# Tuning a minibinder against a UBP-type domain

The target was a UBP-type domain-containing protein.

Target sequence: MTQPRWRAEPVDGHQPVCTHQPGLPEPVSVAAATECEDCVREGTSWVHLRRCLACQHVGCCDSSPQRHATSHWQAATHPVVASAEPGERWAWCYADEVLLVPAS

Starting binder sequence: QSKIMKKVKLGIEKYLGNPALAKRVFRRFLKRLKKKGIKTSSKKLTPEMTKELIKVLKEEKVDPQGVIYEIHKIIKNQ

Modelled complex:
């Protein structure tokens, strides 16, 4: 597949740049998650869950005390996470700070 | 005119759920726009505005991705 399955979503017609879209899994193939394993191990809580699109690590969002998804991005340098919440189809590039949505 | 600011406020409120925190985030967002001379009369949420909102959210230790997603849904009439 030579065309990205995700597109950077402009809020006002501005064309945001994200070079991390190639190689991401199909949006429909991104599964929801039920827990942040790191939170369970540490005895902490999460608010929302995020799934790393490079390695499928599930971490907690930045509203959570430990922010495991951001810690994973910083440690593994995997720049794109998707929402792992049921019914949500979007991703976020940490490196470029842009919202990604299904291209079609 | 201010329809876009109403949509931004609604997205913050919907994502955060905490009325006090949502009010504080939105107020700080407007303050940053005023300080930088960024006009709020725009009919669109510009990248400049978005960057300032992300800064406020990070300072408040709130997930910026989820807030931006909710705002996007509201702007696209979802």

The structures and binding effects described here, however plausible, were computed rather than measured.

## Trial 1: V62H/D63K

Both replacements lay in the binder loop before helix 4. V62 grazed target S63, while D63 formed a salt bridge with target R50 and lay against target C61, D62 and S63. The variant was expected to be a much weaker binder than the parent sequence, here the starting design. It could not be placed reliably on the target, and the two effects could not be separated.

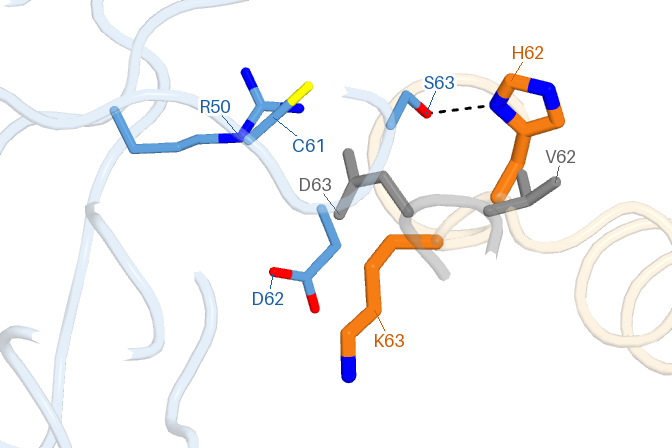
V62H/D63K near target R50, C61, D62 and S63, with old side chains gray, new ones orange and target residues blue. In every panel, a dashed line is a polar contact in that particular model; only those that persist from model to model count as bonds in the text.

## Trial 2: D63K

This trial changed only the binder's loop aspartate, the partner of target R50. Predicted binding was again much weaker, with no dependable binding mode, so D63K alone was enough to do the damage. Trading a salt bridge for repulsion from R50 probably outweighed any attraction to nearby target D62.

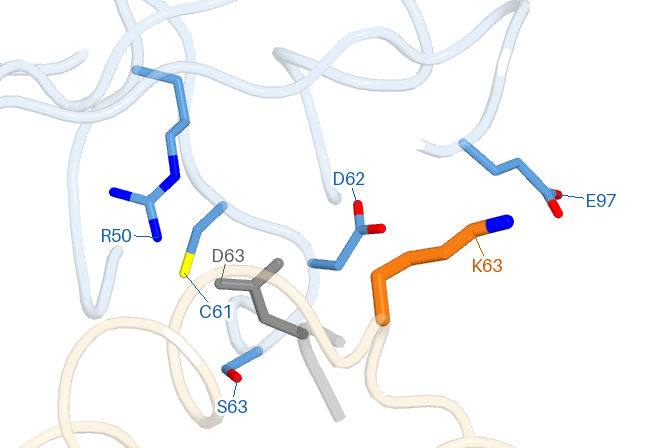
D63K with target R50, C61, D62, S63 and E97.

## Trial 3: H72Y

On binder helix 4, H72 rested against target E9 and L99. With tyrosine there, the modelled interface improved greatly, and H72Y entered the parent sequence. Y72 kept both contacts and also reached target V101, suggesting that the longer aromatic side chain covered more of this hydrophobic strand surface.

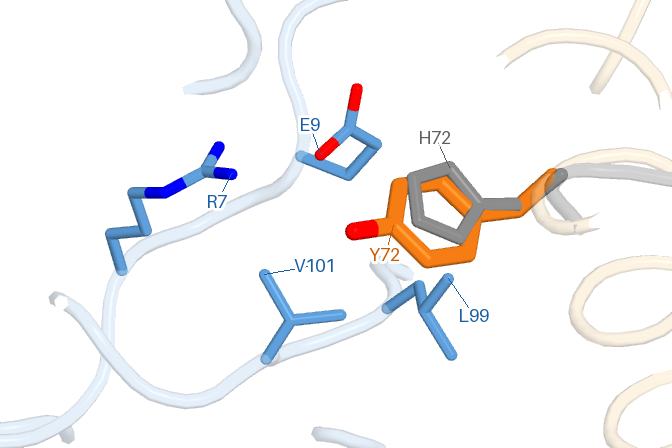
H72Y with target R7, E9, L99 and V101.

## Trial 4: K61L/Q65E

Binder loop residue K61 sat near the similarly charged target R67. Q65, on helix 4, hydrogen-bonded to target R50 and touched target W90 and W92. The pair was favored by the calculation, and both replacements were carried forward.

E65 kept the tryptophan contacts and formed a salt bridge with R50, while L61 brushed target D62, S63 and R67. New hydrogen bonds joined binder D63 to target S63 and the binder's L45 backbone to target D12. The added attraction, the relieved repulsion or both may have helped.

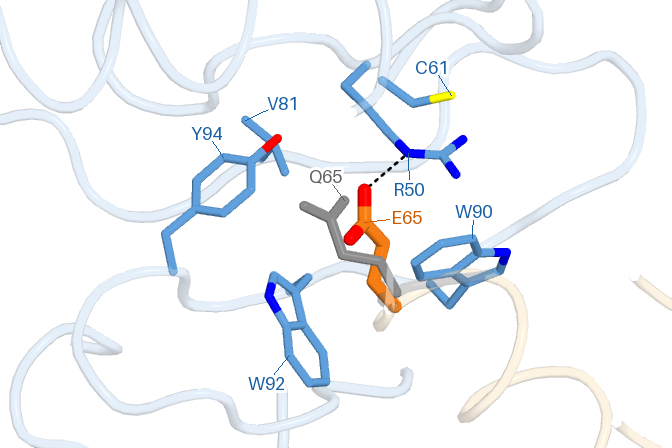
Q65E among target R50, W90, W92 and their neighbours.

## Trial 5: E65D/Y69S

On binder helix 4, E65 paired with target R50 beside W90 and W92, and Y69 leaned on target W90 and L99. Shortening both made predicted binding much weaker. No reliable complex emerged. Aspartate may have lacked the necessary reach, or serine may have left hydrophobic surface uncovered.

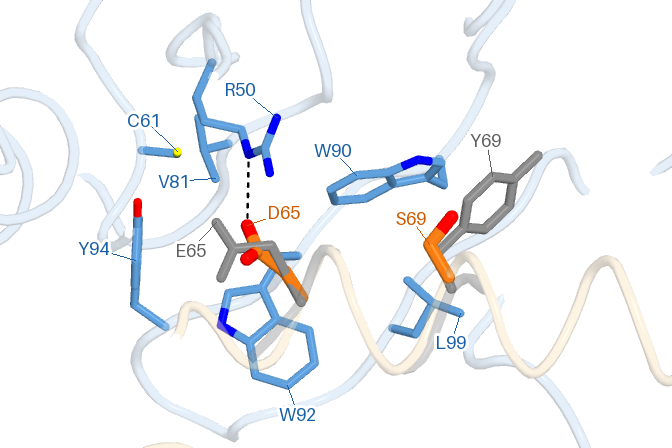
E65D/Y69S with target residues including R50, W90, W92 and L99.

## Trial 6: K44E

K44, in a binder loop, lay against target D12. Reversing its charge left predicted binding about the same, and the parent sequence was retained. E44 only skimmed D12, and the backbone hydrogen bond from binder L45 to that residue disappeared. Neither interaction seemed to contribute much.

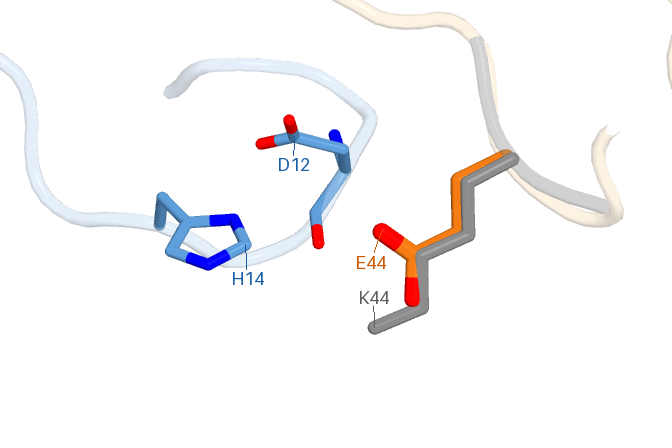
K44E beside target D12 and H14.

## Trial 7: Y69W

This replacement enlarged the helix 4 ring that met target W90 and L99. The modelled interface neither improved nor deteriorated appreciably, so the binder kept Y69. W69 preserved both contacts and added target E88, while binder L45 lost its hydrogen bond to target D12. Tyrosine perhaps already covered the useful surface.

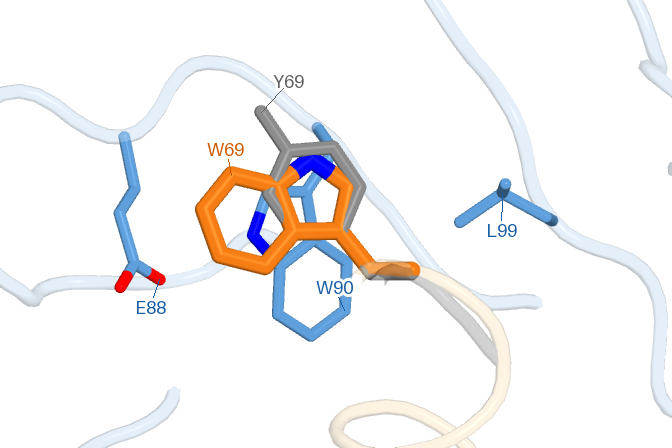
Y69W with target E88, W90 and L99.

## Trial 8: K58M/I75V

Binder K58, on helix 3, formed a salt bridge with target E97, and I75, on helix 4, touched target V11. The calculation strongly disfavored the combination and gave no trustworthy placement. Methionine removed the charge and valine trimmed a hydrophobic side chain, so either loss could have mattered.

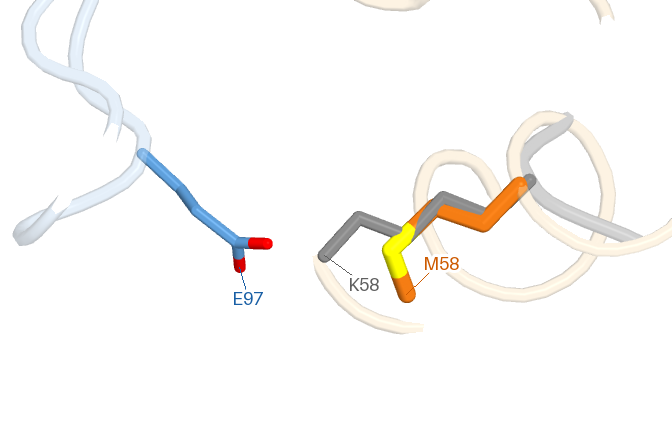
K58M near target E97, with the variant laid onto the earlier design's pose.

## Trial 9: L61I

In the binder loop, L61 made only glancing contact with target D62, S63 and R67. The isoleucine variant was expected to be a weaker binder. I61 had no consistent target contact. Branching next to the backbone may have suited the loop less well, but such faint contacts did not explain the result.

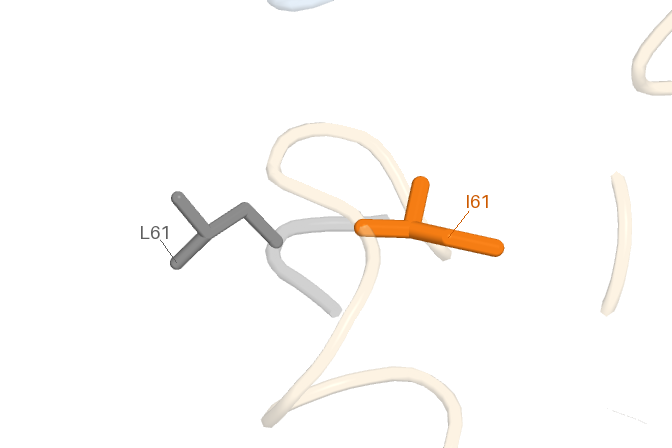
L61I, with the old binder laid onto the new pose and no target residue close enough to draw.

## Trial 10: L45F/V62I

Binder loop residue L45 touched target V11 and hydrogen-bonded through its backbone to target D12, while V62, in another loop, grazed target S63. Predicted binding was essentially unchanged, and neither replacement was kept. F45 and I62 reproduced the old contacts, suggesting room for extra hydrophobic bulk but no net reward.

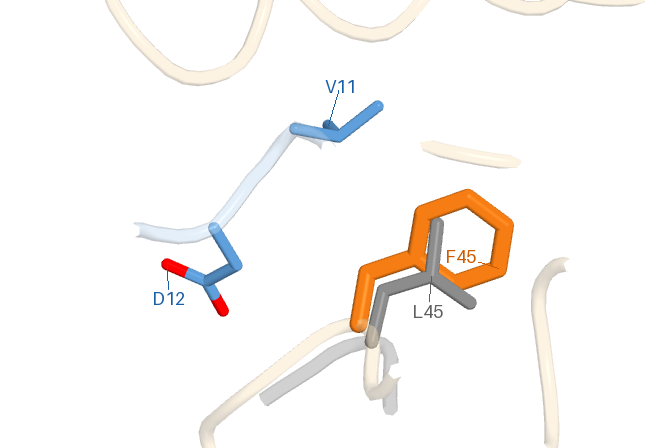
L45F beside target V11 and D12.

## Trial 11: L61K/P64Y

Binder L61 brushed target D62, S63 and R67, and P64, at the start of helix 4, lightly touched target W92. The modelled interface deteriorated. K61 and Y64 made fuller contact with R67 and W92 respectively, but binder D63 lost its contact with target D62 and a hydrogen bond to S63. Renewed repulsion from R67, or the loss of proline's rigidity, may have unsettled the loop.

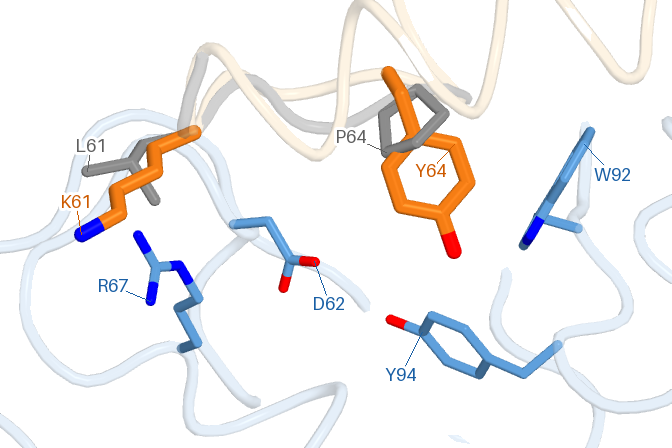
L61K/P64Y with target D62, R67, W92 and Y94.

## Trial 12: K58W/G66D

Binder K58 paired with target E97, while G66, on helix 4, just reached target R50 and W90. Predicted binding was much weaker with these replacements.

The binder shifted, with W58 meeting target D62 instead of E97. D66 gained a salt bridge to R50 and a hydrogen bond to target H48, but binder Y15 lost its own bond to H48, and binder K44 and L45 came away from target D12 and V11. The attractive new contacts apparently did not repay the disruption elsewhere.

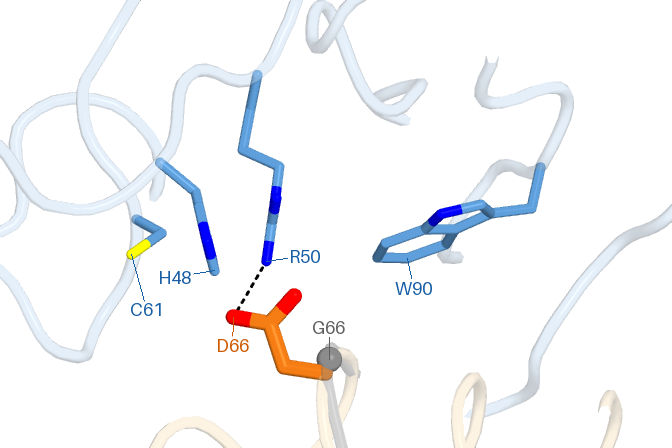
G66D with target H48, R50, C61 and W90.

## Trial 13: I54E/L61F

On binder helix 3, I54 nestled against target W92 and E97, while loop residue L61 skimmed target D62, S63 and R67. This pair was strongly disfavored by the calculation, and its placement was uncertain. A carboxylate beside a tryptophan and another acid was a plausible cause, although the bulkier F61 could also have contributed.

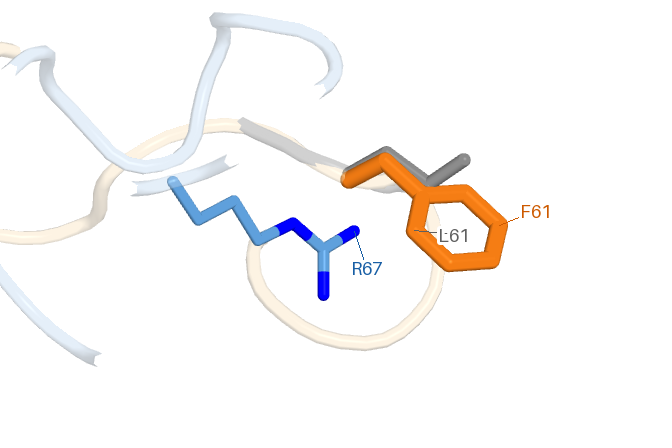
L61F near target R67.

## Trial 14: E65V

Binder E65 lay against target W90 and W92 while forming its salt bridge to target R50. With valine substituted, the modelled interface deteriorated. V65 still touched both tryptophans but not R50, and other losses included the contact between binder I68 and W92. Hydrophobic contact alone seemed unable to replace the charge pair.

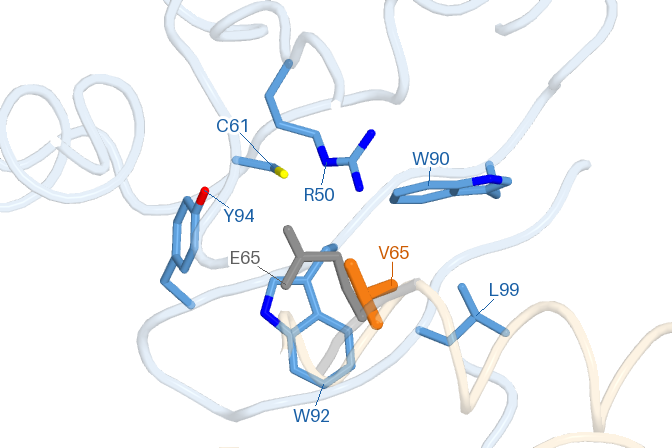
E65V among target residues including R50, W90 and W92.

## Trial 15: L61V/Y72Q

Binder L61 lightly met target D62, S63 and R67, and Y72 covered target E9, L99 and V101. The variant was expected to be a weaker binder. V61 kept the faint loop contacts, but Q72 did not reach V101, and binder L45 and I68 also lost contacts. Removing the ring was a likely cost, though valine, branched like the isoleucine of trial 9, may have shared the blame.

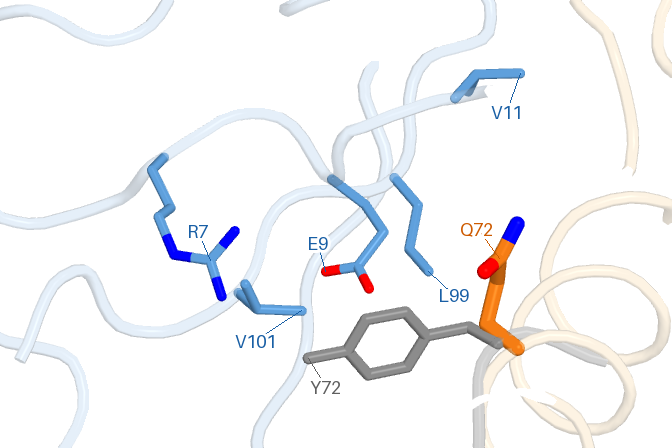
Y72Q with target R7, E9, V11, L99 and V101.

## Trial 16: G66V/K76D

On binder helix 4, G66 grazed target R50 and W90, and K76 sat near the similarly charged target R7. The modelled interface deteriorated sharply. V66 pressed against W90 and D76 hardly reached R7, while binder Y15 lost its hydrogen bond to target H48 and binder L45 left target V11 and D12. The resemblance to trial 12 suggested that a side chain at position 66 crowded the interface, but neither trial isolated that change.

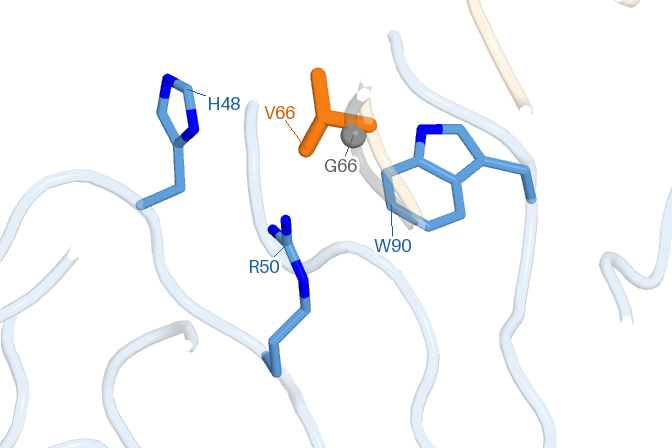
G66V with target H48, R50 and W90.

## The resulting design

The best design came from trial 4 and carried K61L/Q65E/H72Y. It was expected to be a much stronger binder than the starting design.

Final binder sequence: QSKIMKKVKLGIEKYLGNPALAKRVFRRFLKRLKKKGIKTSSKKLTPEMTKELIKVLKEELVDPEGVIYEIYKIIKNQ

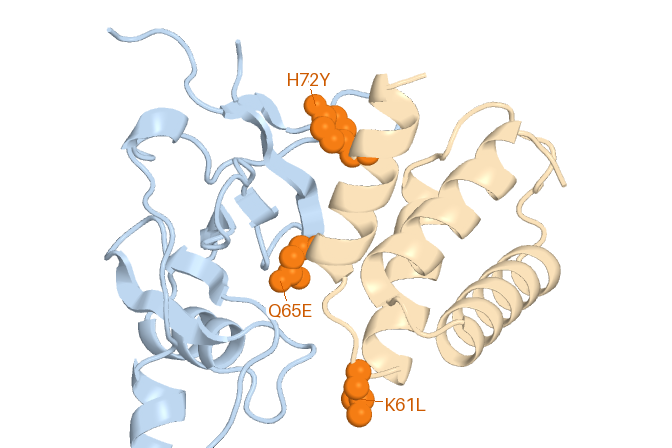
The whole final complex, with the target pale blue, the binder pale orange and side chains that differ from the start as orange spheres.

## What this target wants from a binder

The predictions favored acidic side chains facing target R50, namely aspartate at binder position 63 and glutamate at 65. They also favored aromatic cover for the hydrophobic surface nearby. Tyrosine at 72, spanning target L99 and V101, gave the clearest single gain, and either tyrosine or tryptophan served at 69. Leucine was preferred to isoleucine at 61, for unclear reasons.

In the favored model, binder I54 and I68 met target W92, binder L45, I71 and I75 gathered around target V11, binder K58 paired with target E97, and binder Y15 hydrogen-bonded to target H48 and R50. None of these positions was tested alone.

The calculation tolerated K44E and L45F/V62I but disfavored lysine at 63 and valine at 65. With less certainty, because the replacements came in pairs, it also argued against an acid at 54, an uncharged residue at 58, smaller side chains at 69, 72 or 75, and replacing binder P64 or G66.